Mutating a nanobody against a PTS EIIB type-2 domain protein

The target is a PTS EIIB type-2 domain-containing protein from the Terrabacteria group.

Target sequence: MSKEIKILSVCGSGTVTSSMVANMLIDMFTDEGYSVKAVETMPSEMETICAREKFDLIAHASPISDNYGIPALSSIGLITGMGVDEFKEKALNIFHDAGK

Starting nanobody: QLQLVESGGGLVQPGGSLRLSCEASGFTYDISVTGWYRQAPGKQRELVAFIFTDGFIYYADSVKGRFTISRDNAKNTVYLQMNSLRPEDTAIYYCAKVVYDSERLYRGRYDYWGKGTPVTVSS

A model of the two together, with the target as the first chain:
């Protein structure tokens, strides 16, 4: 029985960067035993997507002005390789605090 | 041998400008991010700006609007144009390159660091 988590991955225009970050998020939390869905978006589309779907975490590599009531973490460290363990620990705490 | 060499650091007055260069040698095609980090005395190294293979650019909030990262692929060089320098910009600036494994893309990466170029902003 695996718990489901859904992550909104916010990056600039759709690129190799966006795809790579989303796949890193999927791998990271699949390794922790979750069933993971990662939805890629741009900052300008966040309001629309957040209005129609529920997310457990916003992971953003681009600046965002509003998290729409969803816990948010910067994912820049996944791109740079710095602070990856810290990102993972913070995200797991968010999931655990939400009962996942 | 894979190598990153920074240049362009020095002593400058507040409000001044410097242009840092990071020349990469021995690298061929790669999926990578190249960027600038800095470390002030007694502080942790922090990300300043980077540019990814697909042109995605990031700036730390503290430098946004004052610093510009750019790339010249013909010269294998990444630049950091630093304008409106402040005393708090004083640090050793490091060029770093993270290269992703072509077979494992996001599961394997290799970090390369330059030796650093010191920047002092003082009157």
């Amino acid at each position: 029985m695996s718990k489901e988590i859904k992550i909104l991955s916010v990056c600039g225009s759709g690129t190799v960067t966006s795809s790579m970050v989303a796949n890193m998020l999927i791998d990271m939390f699949t390794d922790e035993g979750y069933s993971v869905k990662a939805v890629e978006t741009m900052p300008s589309e966040m309001e629309t997507i957040c209005a129609r779907e529920k997310f457990d975490l916003i992971a953003h590599a681009s600046p965002i002005s509003d998290n729409y009531g969803i816990p948010a973490l910067s994912s820049i460290g996944l791109i740079t390789g710095m602070g990856v363990d810290e990102f993972k620990e913070k995200a797991l705490n968010i999931f655990h605090d939400a009962g996942k | 041998q894979l190598q990153l060499v920074e240049s362009g650091g020095g002593l400058v007055q507040p409000g001044g400008s410097l242009r840092l260069s990071c020349e990469a040698s021995g690298f061929t095609y790669d999926i990578s991010v190249t960027g600038w980090y800095r470390q002030a005395p007694g502080k942790q190294r922090e990300l300043v700006a980077f540019i990814f293979t697909d042109g995605f650019i990031y700036y730390a909030d503290s430098v946004k609007g004052r610093f510009t990262i750019s790339r010249d692929n013909a010269k294998n060089t990444v630049y950091l144009q630093m304008n409106s320098l402040r005393p708090e910009d004083t640090a050793i600036y490091y060029c770093a390159k993270v290269v992703y494994d072509s077979e494992r893309l996001y599961r394997g990466r290799y970090d390369y660091w330059g030796k650093g170029t010191p920047v002092t902003v003082s009157s």

All structures and binding outcomes here are computed predictions, with no measured affinities behind them.

The first mutant is I57T, in the nanobody's CDR2 (residues are numbered sequentially along each chain). Ile57 has no lasting contact with the target. Predicted binding is essentially unchanged from the starting design, which remains the baseline. Thr57 does not engage the target either, which probably explains why a smaller, more polar side chain is tolerated.

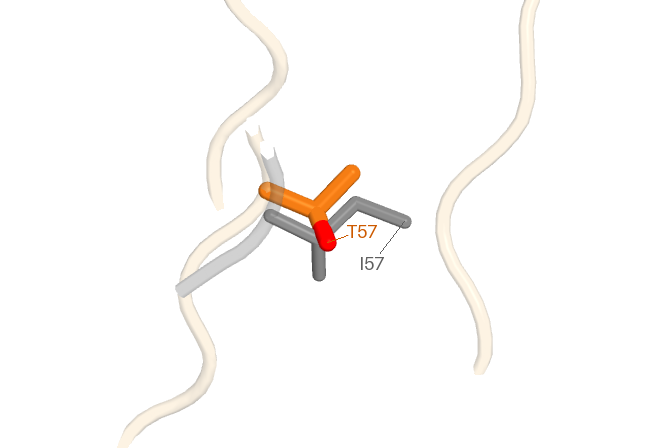
I57T, with the old side chain in gray and the new in orange; target residues, blue in close-ups, are too distant to appear here. Dashes in these pictures mark polar contacts in a single prediction; the text goes by what most predictions agree on, which may be fewer bonds.

Y100L+R109W changes two CDR3 residues. Tyr100 rests on target Met20 and hydrogen bonds to the backbone of target Ile79, while Arg109 lies against target Gly81. By the model, this mutant is less likely to bind. It cannot be placed reliably on the target, so there are no new contacts to read. Leucine cannot supply the tyrosine's hydrogen bond and tryptophan adds rigid bulk, but either mutation could be responsible.

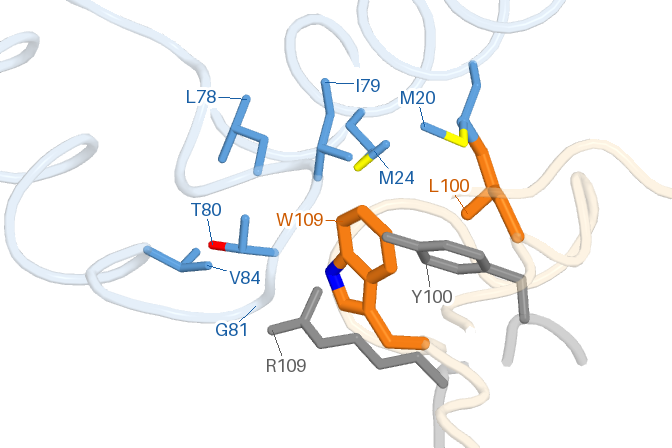
Y100L+R109W, with target Met20, Met24, Leu78 to Gly81 and Val84.

F52V shrinks a CDR2 side chain whose ring covers target Val16, Thr17 and Met20. Predicted binding is greatly improved, and the mutant becomes the baseline. Val52 only grazes target Thr17 and Ile79, but contacts appear elsewhere: binder Ile31 meets target Val16, and binder Tyr100 now leans on target Ile79 and hydrogen bonds to the backbone of Gly81. The phenyl ring may have been holding its neighbors away from the surface, costing more than its own contacts were worth.

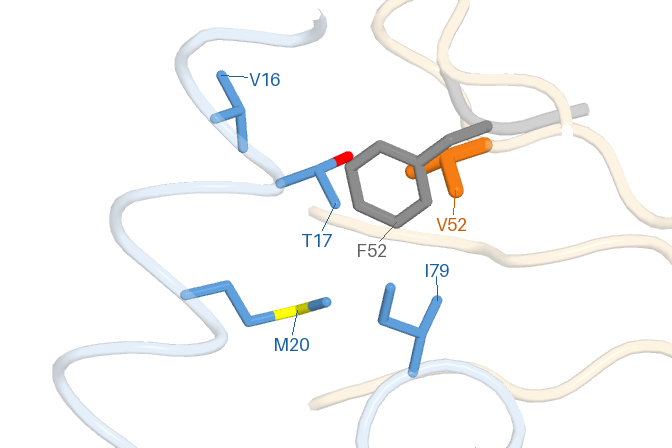
F52V, with target Val16, Thr17, Met20 and Ile79.

F56L replaces another CDR2 ring, this one in contact with target Cys11, Ser13, Thr17 and Ala61. The model finds the mutant far less likely to bind. Leu56 still reaches target Cys11 and Thr17 but gives up Ser13 and Ala61. Leucine is hydrophobic too, so the loss suggests that this patch needs the breadth and flat face of phenylalanine.

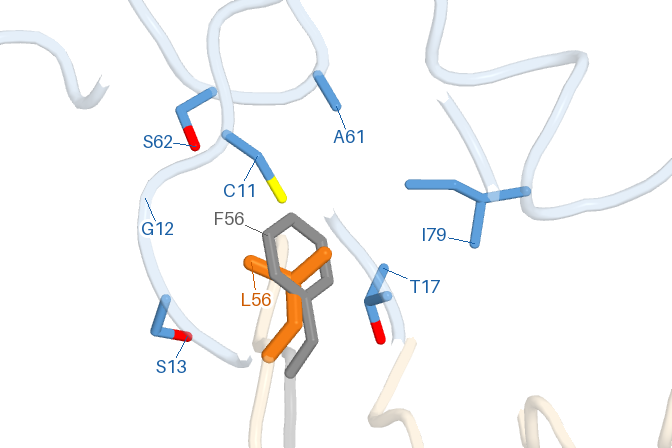
F56L, with target Cys11, Ser13, Thr17, Ala61 and their neighbors.

F56I puts isoleucine in place of the same ring, over target Cys11, Ser13, Thr17 and Ala61. Predicted binding is sharply reduced, and no dependable model of the complex emerges. Isoleucine branches close to the backbone and probably cannot cover the surface that the ring spans.

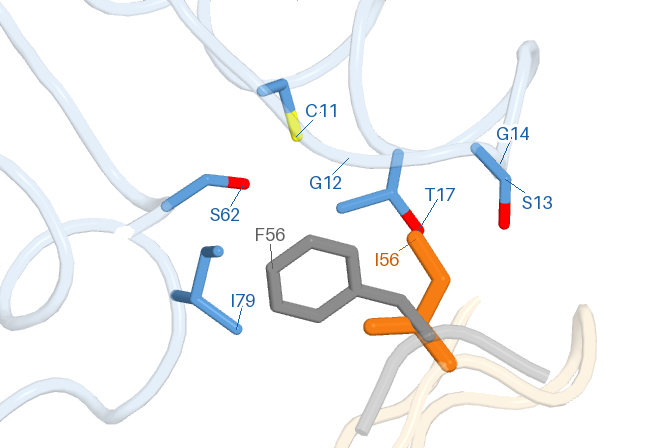
F56I, with target Cys11 to Gly14, Thr17, Ser62 and Ile79.

F50M+R104K pairs a CDR2 mutation with one in CDR3. Phe50 sits against target Ile76, Ile79 and Thr80, whereas Arg104 has no regular partner on the target. Together they reduce predicted binding. Met50 keeps target Ile76 and Ile79 but loses Thr80, binder Phe56 picks up those same isoleucines, and Lys104 stays out of the interface. Thinner coverage at position 50 is the likelier cause, although neither mutation is tested alone.

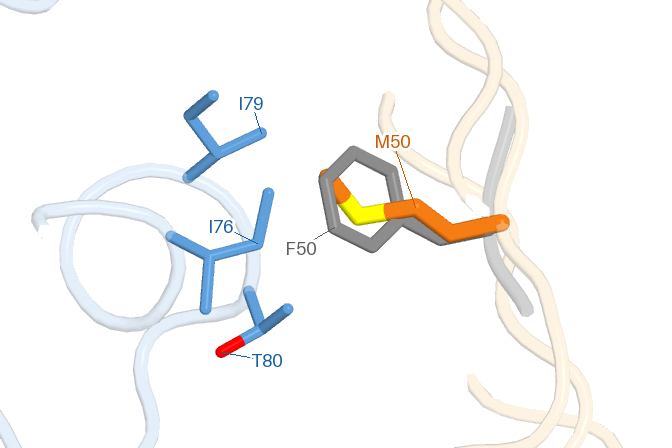
F50M, with target Ile76, Ile79 and Thr80.

Y110T removes a CDR3 aromatic that makes no persistent contact with the target. The mutant is more likely to bind, by the model, so the baseline now carries F52V+Y110T. Thr110 also stays off the target, and the contacts do not explain the gain. An effect on the shape of the loop is one possibility.

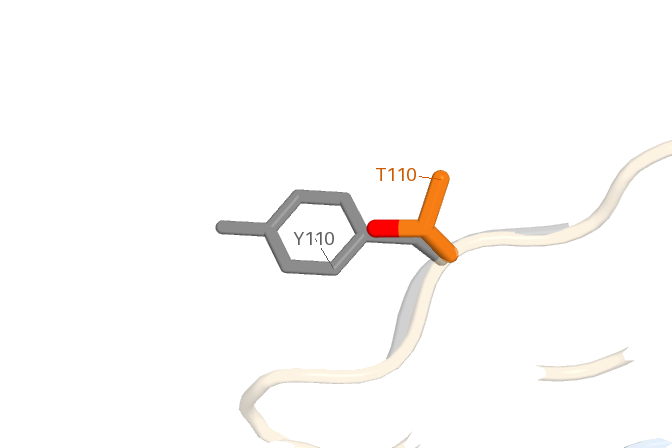
Y110T, with no target residue near enough to be drawn.

In V52H+Y106K, the outgoing Val52 only brushes target Thr17 and Ile79, and Tyr106 of CDR3 lies on target Met24. Predicted binding is greatly reduced. His52 touches target Val16 and hydrogen bonds to Thr17, while Lys106 forms a salt bridge with target Asp27. However, binder Ile31 loses target Val16, and binder Tyr100 loses target Met24 and its bond to the Leu78 backbone. A ring at position 52 may again be displacing its neighbors, though the lysine could share the blame. New polar contacts do not guarantee a better interface.

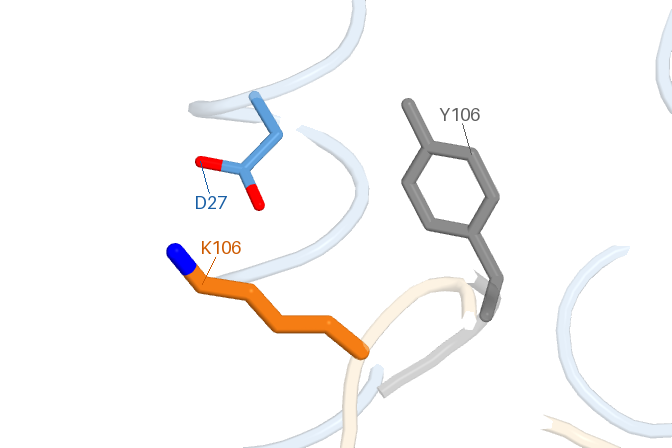
Y106K beside target Asp27, with the previous binder overlaid on the new pose.

Y100M alters a well-connected residue. In the current baseline, Tyr100 contacts target Met20, Met24 and Ile79 and hydrogen bonds to the target backbone at Leu78, Ile79 and Gly81. The model rates this mutant less likely to bind. Met100 retains the target methionines but makes none of the backbone bonds. Nearby, binder Leu105 trades target Asn23 for Met20, and binder Tyr106 gains target Asp27. Hydrophobic contact alone seems insufficient at position 100.

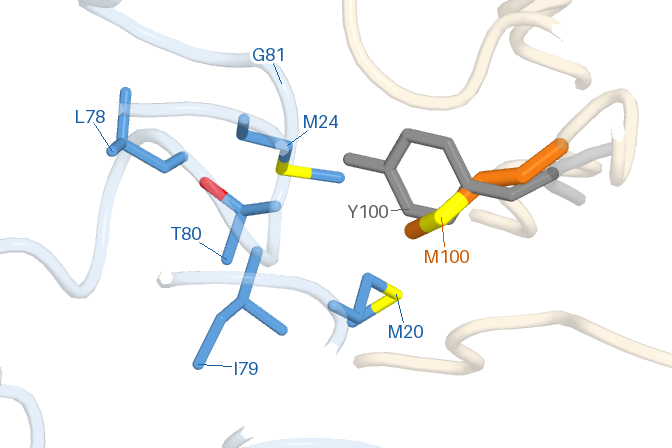
Y100M, with target Met20, Met24 and Leu78 to Gly81.

D54S+R109S replaces two charged residues with serine. Asp54, in CDR2, nestles against target Gly14 and Val16, hydrogen bonding to the backbone of Val16 and Thr17 and to the Thr17 side chain. Arg109 touches target Gly81 and bonds to its backbone. Predicted binding is reduced by a wide margin, with no trustworthy placement of the nanobody. Serine probably lacks the reach and charge to stand in for Asp54, but that effect cannot be separated from the loss of Arg109.

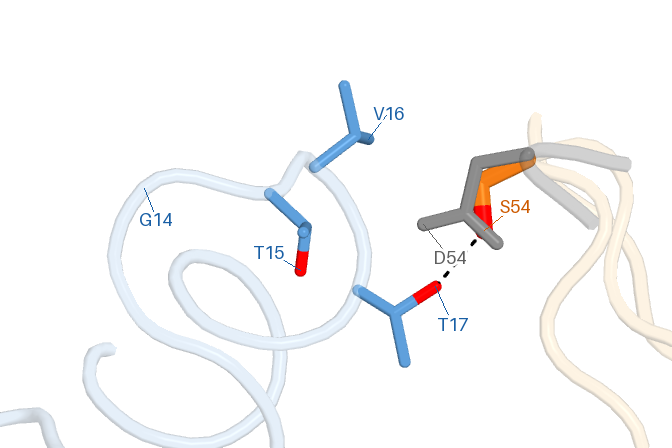
D54S, with target Gly14, Thr15, Val16 and Thr17.

D54K reverses the charge of that aspartate, the hydrogen bond partner of target Val16 and Thr17. By the model, the nanobody becomes much less likely to bind, and its position on the target is uncertain. These target residues lie at the start of a helix, where exposed backbone NH groups typically welcome a negatively charged acceptor. Lysine is long, positive and a donor, so it is probably a poor match.

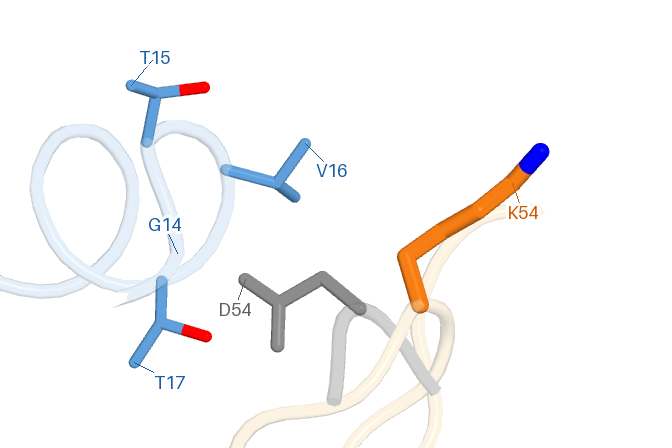
D54K, with the target stretch from Gly14 to Thr17.

F56H substitutes a polar ring for Phe56, which in this baseline touches target Cys11, Ser13, Thr17, Ala61 and Ile79. The result is a large reduction in predicted binding. His56 stays against target Cys11 and Thr17 and hydrogen bonds to Ser13 and the Ala61 backbone, but no longer reaches Ile79. The new bonds apparently cannot repay the loss of a larger, nonpolar ring.

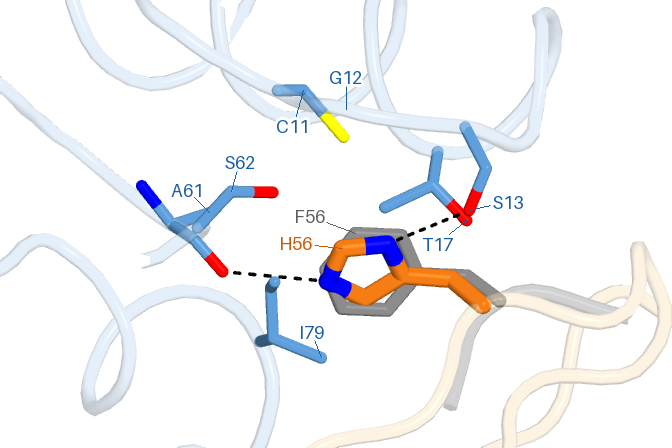
F56H, with target residues including Cys11, Ser13, Thr17, Ala61 and Ile79.

Y100F+R107Y removes the hydroxyl from Tyr100, which bonds to the target backbone at Leu78, Ile79 and Gly81, and replaces Arg107, which forms salt bridges with target Asp27 and Asp31. Predicted binding is reduced. Phe100 holds only target Met20, Tyr107 finds no stable partner, and binder Leu105 loses target Asn23. Each mutation removes polar interactions, so both may contribute.

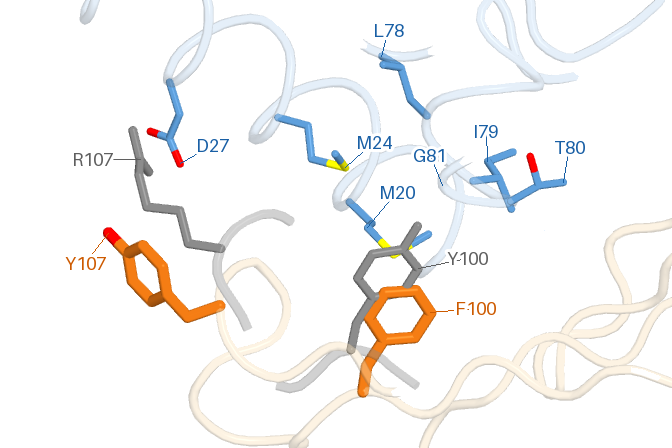
Y100F+R107Y, with target Met20, Met24, Asp27 and Leu78 to Gly81.

Y100R puts arginine where the tyrosine spans target Met20, Met24 and the backbone around Ile79. Predicted binding is about unchanged, and the baseline keeps its tyrosine. Arg100 lies on target Met24 and hydrogen bonds to the backbone of Leu78 and Ile79. Binder Leu105 moves from target Asn23 and Met24 to Met20, and binder Tyr106 gains target Asp27. Set beside Y100M, this suggests that position 100 needs a long side chain tipped with a hydrogen bond donor.

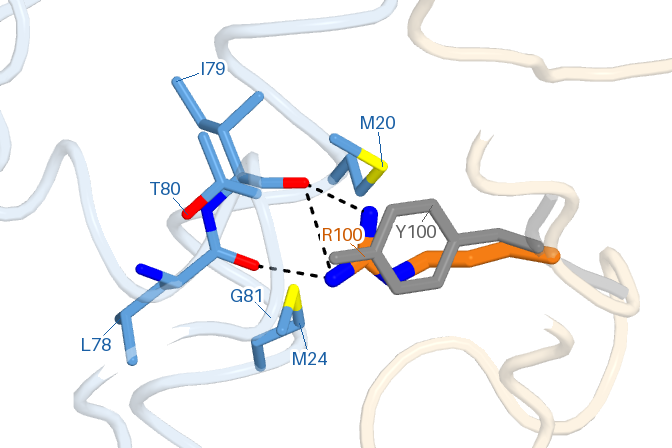
Y100R, with target Met20, Met24, Leu78, Ile79, Thr80 and Gly81.

D54E keeps the charge but adds a methylene to the residue seated against target Gly14, Val16 and Thr17. The mutant is far less likely to bind, according to the model. Glu54 has the same hydrogen bond partners and also presses on target Thr17, while binder Phe56 loses its contact with that threonine. The contacts change little for so large a drop. Perhaps the longer side chain can keep its bonds only by shifting the rest of CDR2.

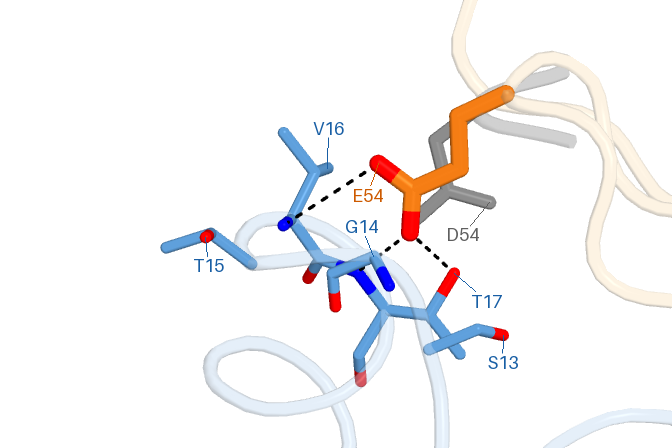
D54E, with target Ser13 to Thr17.

V33L enlarges a CDR1 residue that touches target Ile79. Predicted binding is strongly reduced. Leu33 still meets target Ile79, but binder Tyr100 no longer packs against that residue or bonds to target Gly81, and binder Arg109 shifts its backbone hydrogen bond from target Gly81 to Thr80. The extra bulk probably crowds Tyr100 out of its preferred position.

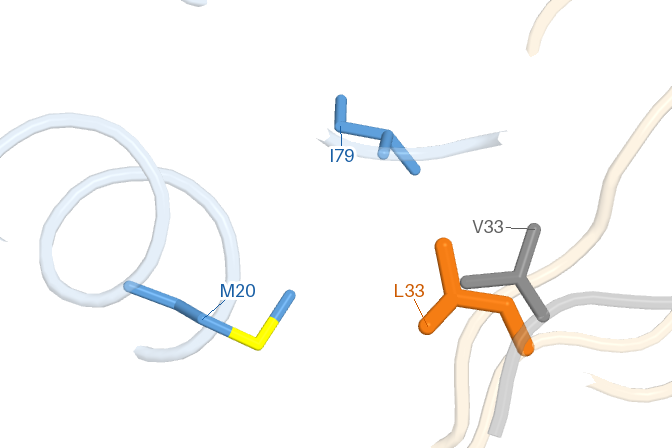
V33L, with target Met20 and Ile79.

F56G deletes the side chain that covers target Cys11, Ser13, Thr17, Ala61 and Ile79. Binding becomes much less likely in the model, which settles on no convincing complex. Glycine presumably leaves the patch bare and may also loosen the loop.

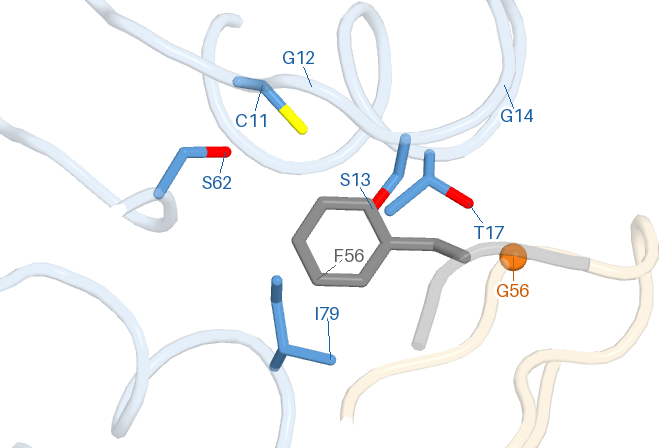
F56G, with target Cys11 to Gly14, Thr17, Ser62 and Ile79.

D30S+D111H replaces two binder aspartates. Asp30 in CDR1 has no sustained target contact, and Asp111 in CDR3 just skims target Met82. Predicted binding is improved, and both mutations join the baseline. Ser30 remains outside the interface, whereas His111 settles against target Gly81 and Met82 and hydrogen bonds to the Gly81 backbone, a bond that binder Arg109 gives up. Binder Tyr106 gains target Asp27 and Val84, and binder Leu105 exchanges target Asn23 and Met24 for Met20. The histidine's contacts offer a plausible explanation, but a contribution from D30S cannot be excluded.

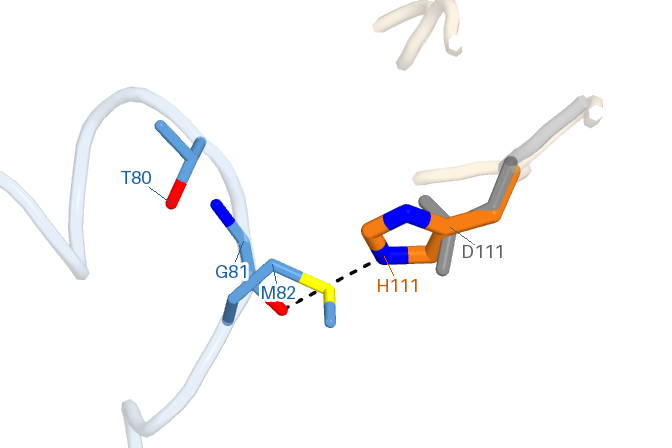
D111H, with target Thr80, Gly81 and Met82.

The best design overall is D30S+F52V+Y110T+D111H. Its predicted binding is greatly improved over the starting nanobody, and its interface is modelled with confidence.

Final sequence: QLQLVESGGGLVQPGGSLRLSCEASGFTYSISVTGWYRQAPGKQRELVAFIVTDGFIYYADSVKGRFTISRDNAKNTVYLQMNSLRPEDTAIYYCAKVVYDSERLYRGRTHYWGKGTPVTVSS

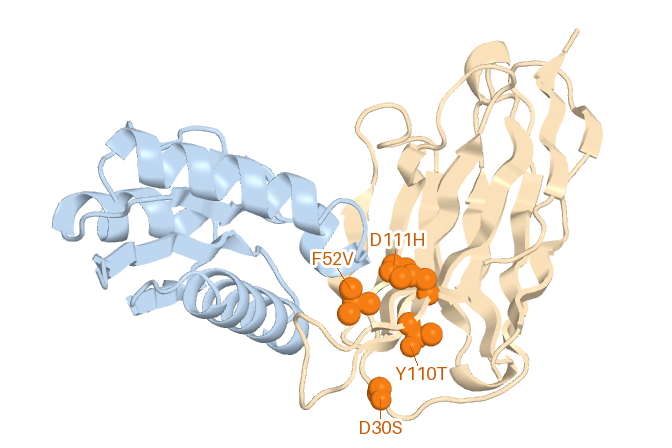
The whole final complex, with the target in pale blue, the nanobody in pale orange and the side chains that differ from the start as orange spheres.

The predictions favor a binder anchored by Asp54, Phe56 and Tyr100. Position 54 needs a short carboxylate to meet the start of the target helix at Val16 and Thr17, where even glutamate fares badly. Position 56 needs a broad, nonpolar ring over target Cys11, Ser13, Thr17, Ala61 and Ile79; leucine, isoleucine, histidine and glycine all fall far short. Position 100 needs to lie along target Met24 while donating hydrogen bonds to the backbone around Leu78 and Ile79, a role that tyrosine and arginine fill about equally well.

Around these anchors, the model prefers compact valines at binder positions 33 and 52. On weaker evidence from paired mutations, it favors Phe50 over target Ile76, Ile79 and Thr80, His111 beside target Gly81 and Met82, and keeping Tyr106 and Arg107 near target Asp27 and Asp31. Binder Thr110 helps without an evident contact, while Ser30 is untested alone. The changes to avoid are added bulk at position 33, a return to a ring at 52, and new polar contacts that come at the expense of the anchors' fit.